Substitutions in a nanobody directed at a HicB family antitoxin

The target was a type II toxin-antitoxin system HicB family antitoxin from Desulfonatronum, or possibly one domain of it.

Target sequence: MQTLEYKNYMARVDFDARDNILVGRITEIEDMVSFHASTTEELNVAFVEAVEDYLSTCKAMGKPPSRTMSDKVTI

Starting nanobody, numbered sequentially along the chain: EVQLVESGGGLVQAGGSLRLSCAASGSTSNIRIMGWYRQAPGKQRVVVASISSGGTLLYSNSVKGRFTISRDNAKNTVYLQMNSLKPEDTAVYYCWLLTRGGIDYWGQGTQVTVSS

Folding the sequences together gives this model.
């Protein structure tokens, strides 16, 4: 399991050996955002695109984006 | 140019289910988002659910857990499975599609009426 971070969003990444692909999901938010890639280089690009897609989709739909766990914890 | 055809609306009793379909035809190679809006009488059209090519599924809070959006990529068709329907879900439901170039398209709408 690997984790990625972009614009304060985090993703959990798992390897699907059945289909030989990397599968990612943005974690600690209410909305469902997933992505996939064949290589680790492609995975980072796919993650950045998924976060940007999520933010622009929220704006287009008039829905405020969910906050991450890091946004909820302020000291 | 893209055409959207909705189907599956109708009259149903509270607690029931309906499945809406929206088929996209024409120049469909650049679809970024497909989804559903609804407009209740006297109110503004509001988002219900969307599915993006980038992996995002969004639901309005009022339908989360009851409605499920899905897509058949081979047919360029989006579906809205509506369960546990309530009278407040009564509205005209519009299919909506956004291209990667920023052009959007709307269906003609399908009436969903939920009686108590």

All structures and effects described here came from computation, and none from experiment.

The first mutant combined L58Y in CDR2 with G102D in CDR3 and ranked better than the starting nanobody, which could not be placed reliably on the target. The new Y58 hydrogen-bonded to target D31 and lay against target D31, V33 and Y54. Tyrosine offers both a broad ring for packing and a hydroxyl that leucine lacks, which plausibly suited this partly polar patch. D102 made no lasting contact, although its contribution could not be separated. This mutant became the reference, the design on which further substitutions were made.

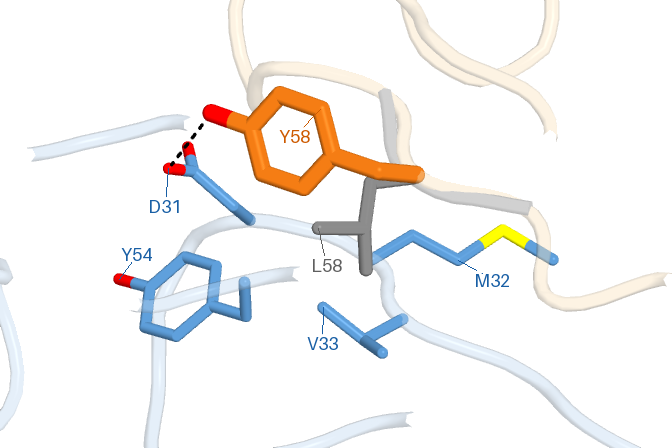
L58Y near target D31, M32, V33 and Y54, with the old binder laid onto the new pose, the old side chain in gray, the new one in orange and target residues in blue. Each close-up shows one of several predicted models, with close polar atoms joined by dashes; the discussion ignores those that don't recur across predictions.

R32H in CDR1, together with I103V in CDR3, underperformed the reference badly in silico. Binder R32 had formed a salt bridge with target D53 and hydrogen bonds to target S56 and the backbone of target E52, whereas I103 had no persistent contact. The mutant had no dependable binding pose. Histidine is shorter than arginine and mostly uncharged, so it probably could not maintain these links to the acidic helix.

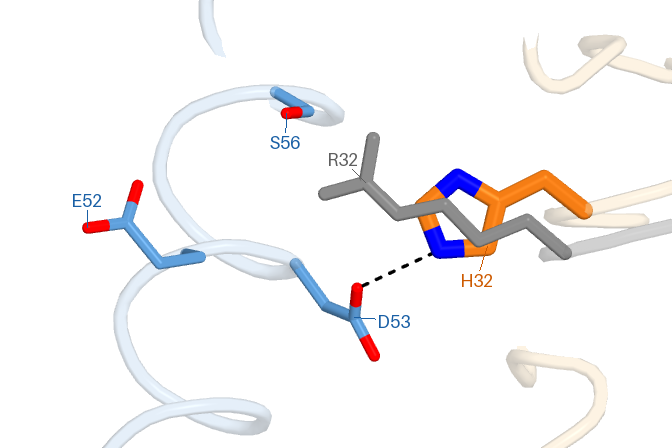
R32H beside target E52, D53 and S56.

With Y58D and the CDR3 substitution L98P, predicted binding was much weaker, and the docking became uncertain. Aspartate removed the ring that had rested on target V33 and Y54 and would have brought a negative charge close to target D31. Binder L98 had only grazed target S56, but proline restricts the backbone and may have distorted the loop.

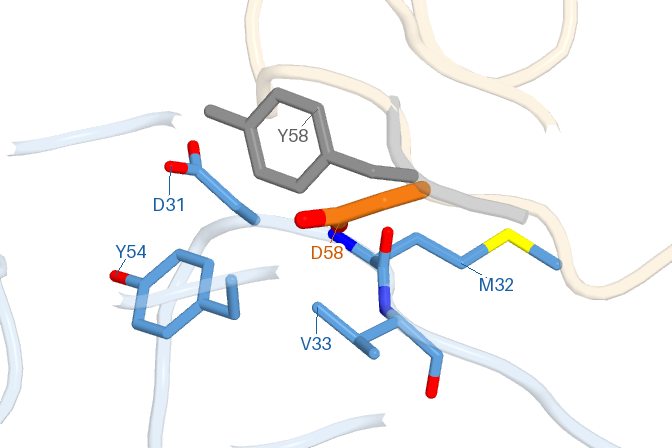
Y58D with target D31, M32, V33 and Y54, the mutant laid onto the reference pose.

The CDR2 pair G55S and T56F scored far below the reference. Binder G55 had brushed target S34 and H36, and binder T56 had sat against A50 in the target helix. No clear arrangement emerged for the mutant. A phenyl ring may have been too bulky for the threonine's place, and the loop may have needed the flexibility of glycine.

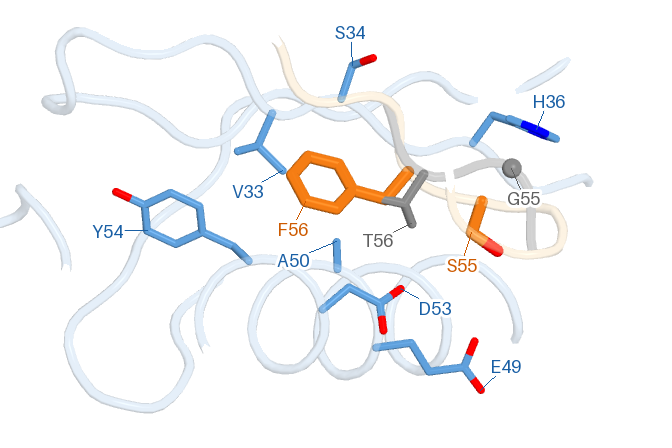
G55S and T56F among target V33, S34, H36, E49, A50, D53 and Y54, the mutant laid onto the reference pose.

Introducing I33H in CDR1 and G54Y in CDR2 was predicted to be severely damaging. In the reference, binder I33 leaned on target D53 and binder G54 made slight contact with target H36. The mutant lacked a well-defined pose, perhaps because histidine fitted poorly in place of an aliphatic side chain, or because tyrosine crowded a position that had held no side chain.

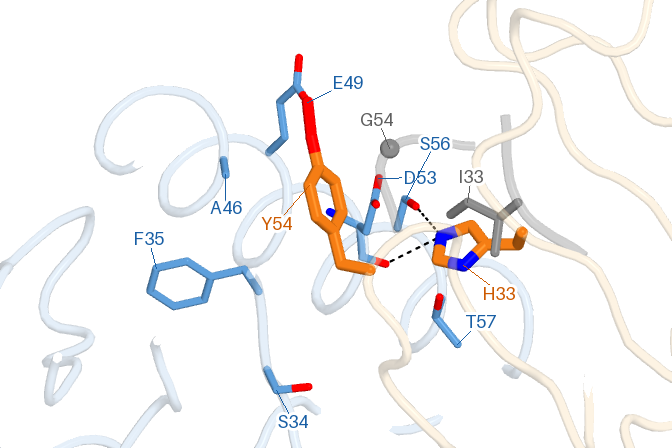
I33H and G54Y with target S34, F35, A46, E49, D53, S56 and T57.

The mutant carrying L57I in CDR2 and D104N in CDR3 ranked far worse and could not be docked with confidence. Binder L57 had paired with target S34 through a backbone hydrogen bond, while D104 had scarcely reached target A60. Isoleucine keeps the same backbone groups, and both substitutions were conservative, so the contacts did not explain a loss of this size.

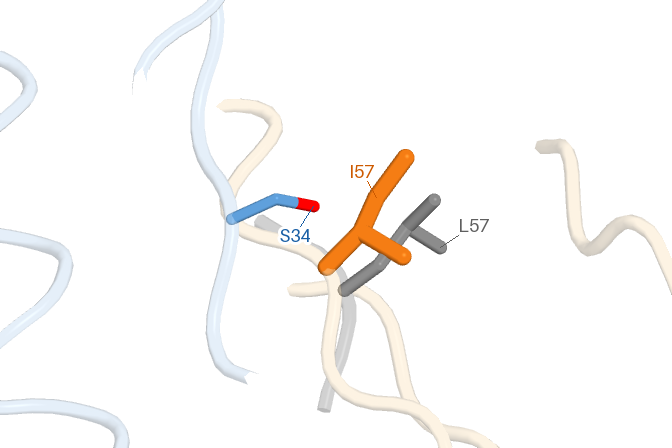
L57I next to target S34.

I33F, paired with S50T in CDR2, also fell far below the reference in silico. Binder I33 had been in contact with target D53, and binder S50 lay just within reach of target T57. Both substitutions added bulk facing the target helix, and the absence of a reliable pose may have reflected limited room there.

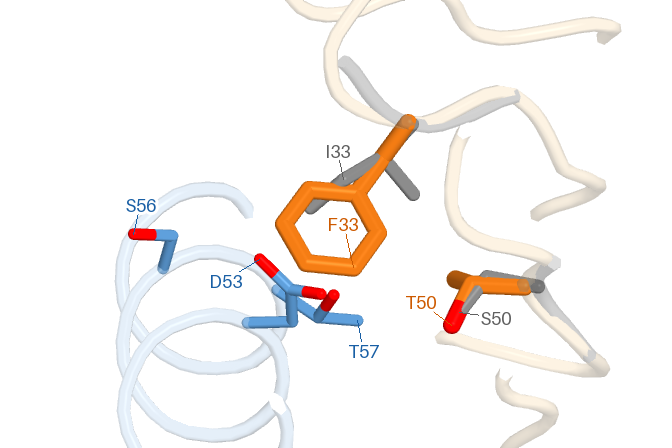
I33F and S50T facing target D53, S56 and T57, the mutant laid onto the reference pose.

Predicted binding was much weaker for G54T with Y59H, both in CDR2. Binder Y59 had formed a backbone hydrogen bond with M32 in a target strand and had also rested against that methionine, whereas G54 had only skimmed target H36. The mutant's position on the target was unresolved. The smaller, more polar histidine may have covered methionine less well, or the branched threonine may have strained the loop.

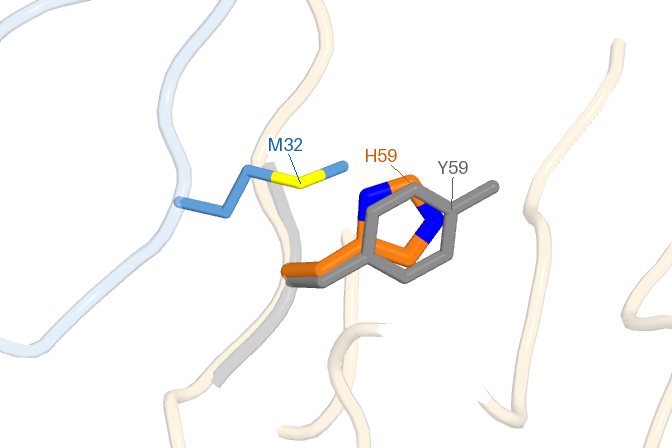
Y59H beside target M32.

Combining L57G with Y58I proved highly damaging in the prediction and left no trustworthy pose. Isoleucine could reproduce neither the hydrogen bond from binder Y58 to target D31 nor its flat surface against target V33 and Y54. Glycine at binder position 57 could in principle still bond to the backbone of target S34, but its flexibility may have loosened that pairing.

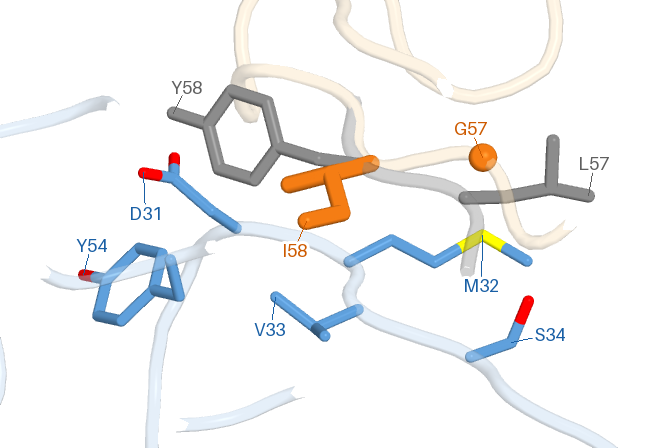
L57G and Y58I with target D31, M32, V33, S34 and Y54, the mutant laid onto the reference pose.

M34T in CDR1, with the reversion D102G, scored far below the reference. Neither binder residue had held a steady contact with the target, so the interface did not explain why the pose became uncertain. The methionine at this position usually points into the nanobody core, and an indirect effect on loop shape was possible.

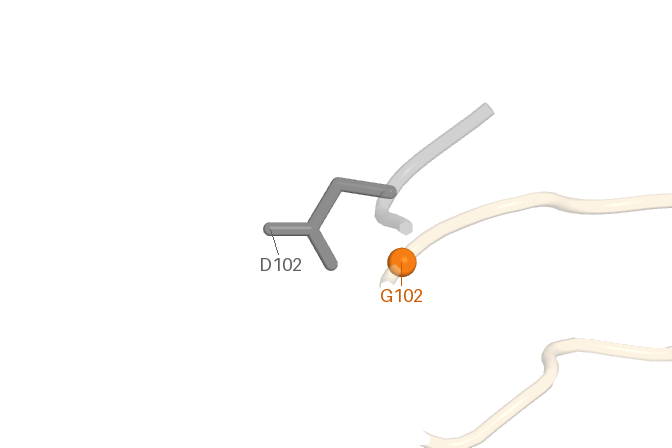
D102G, with no target residue close enough to be drawn.

The substitutions G55L and Y59F underperformed by a wide margin in silico, with no settled pose. Phenylalanine retained the ring and backbone with which binder Y59 had engaged target M32, losing only the hydroxyl. Leucine was the more drastic change, placing a large side chain where binder G55 had lightly met target S34 and H36. Together with the G55S mutant, this suggested a preference for glycine, although neither test isolated it.

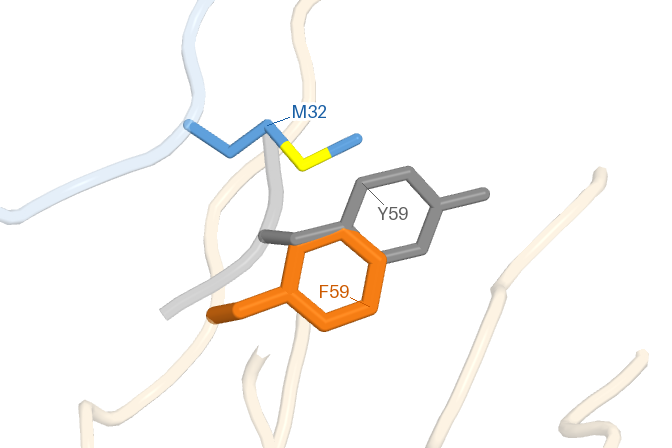
Y59F beside target M32.

S50H with G54E ranked far worse than the reference and yielded no convincing complex. The original binder residues were small and had made only marginal contact, S50 with target T57 and G54 with target H36. Histidine may have crowded the helix, and glutamate would have added negative charge near a surface that already carried target E49 and D53.

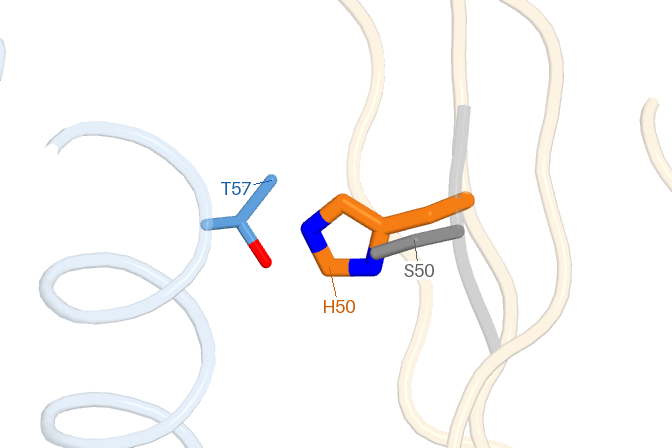
S50H near target T57.

When I33H was combined with Y59K, predicted binding was again much weaker. Binder I33 had packed against target D53 and binder Y59 against target M32, but the mutant could not be positioned reliably. A flexible, charged lysine was probably a poor replacement for a ring next to methionine. The recurrence of I33H in a poorly ranked mutant also cast suspicion on that substitution.

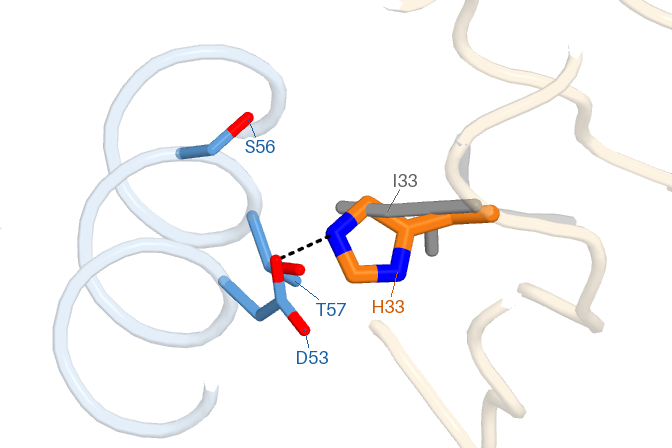
I33H facing target D53, S56 and T57.

The mutant with G54S and D104N outperformed the reference by a large margin in silico. Whereas glycine had merely grazed target H36, binder S54 lay against target E49 and hydrogen-bonded to target D53. Serine appeared small enough to fit while offering a hydroxyl to the carboxylate. Tyrosine, glutamate and even the hydroxyl-bearing threonine are all bulkier, although each had been tested with another substitution.

Binder N104, like the aspartate before it, hardly touched target A60, but removing a negative charge may have helped against an acidic target, so the gain could not be assigned to serine alone. Binder K64 also came close to target R25, a potentially unfavorable meeting of positive charges. Both substitutions were kept in the new reference.

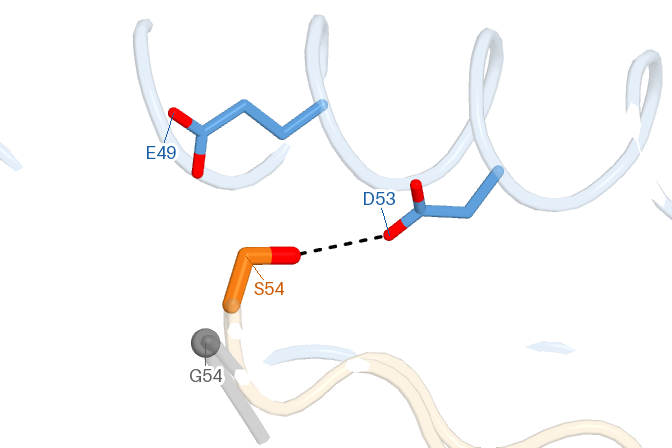
G54S with target E49 and D53.

Y58Q, accompanied by the reversion N104D, scored far below this new reference and lost the defined pose. Glutamine can form hydrogen bonds, but it lacks the ring that binder Y58 had laid across target D31, V33 and Y54. The result agreed with those for aspartate and isoleucine at this position, though restoring the charge at binder position 104, near target A60, may also have contributed.

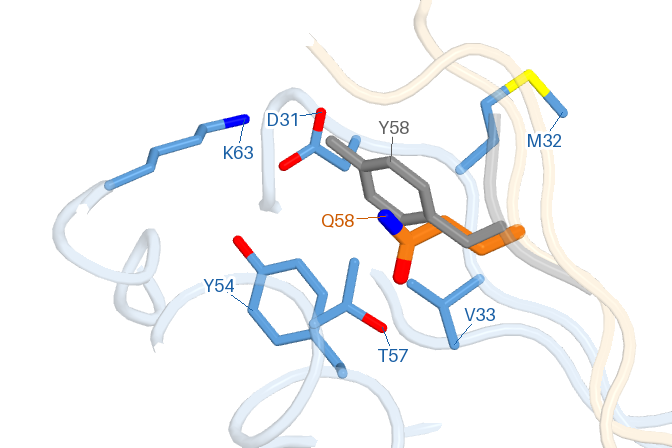
Y58Q among target D31, M32, V33, Y54, T57 and K63.

S52K in CDR2 with W96R in CDR3 was predicted to be strongly damaging. Binder S52 had nestled against target D53 and hydrogen-bonded to it, and binder W96 had covered target T57, A60 and M61. No credible pose remained. Despite its complementary charge, lysine was probably too long for the serine's site, and arginine was a poor match for the largely nonpolar patch under the tryptophan.

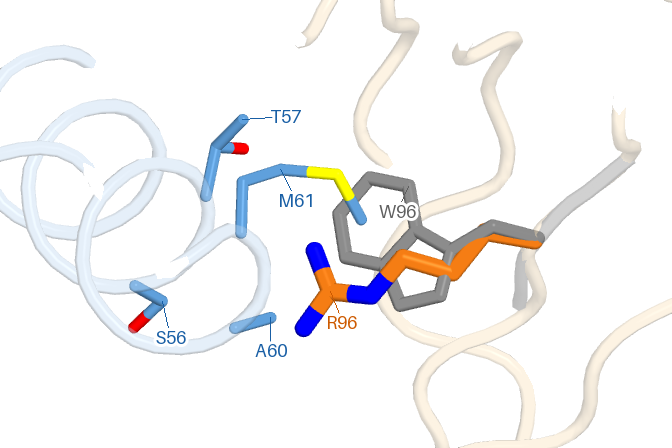
W96R with target S56, T57, A60 and M61, the mutant laid onto the reference pose.

The best design overall carried G54S, L58Y, G102D and D104N. It ranked far better than the starting nanobody, and its predicted interface was of moderate confidence.

Final sequence: EVQLVESGGGLVQAGGSLRLSCAASGSTSNIRIMGWYRQAPGKQRVVVASISSSGTLYYSNSVKGRFTISRDNAKNTVYLQMNSLKPEDTAVYYCWLLTRGDINYWGQGTQVTVSS

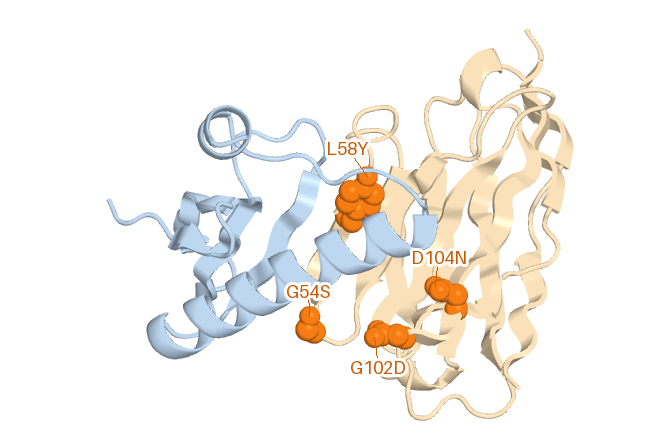
The whole final complex, with the target in pale blue, the binder in pale orange and the side chains that differ from the start as orange spheres.

Taken together, the predictions favored a binder that engaged both a helix and a neighboring strand of the target. On the helix, target D53 was the focus. It was served by a long, positive side chain at binder R32, small hydroxyl-bearing ones at S52, S54 and T56, and aliphatic packing from I33. Farther along, target M61 was covered by the aromatic and nonpolar binder residues Y37, V47, W96 and W106, while binder R45 hydrogen-bonded to the backbone of target A60.

At the strand, the models favored backbone pairing of binder L57 and Y59 with target S34 and M32, supported by tyrosines at binder positions 58 and 59. Y58 supplied both a ring for target V33 and Y54 and a hydrogen bond to target D31. Binder N61 and K64 extended the contact to the target loop around E30.

The predictions argued against bulkier residues at binder positions 33, 50, 52 and 54 to 56, against replacing R32, W96 or either CDR2 tyrosine, and against adding negative charge near target D31 or D53. Because every mutant carried a pair of substitutions, these preferences remained inferences rather than isolated effects.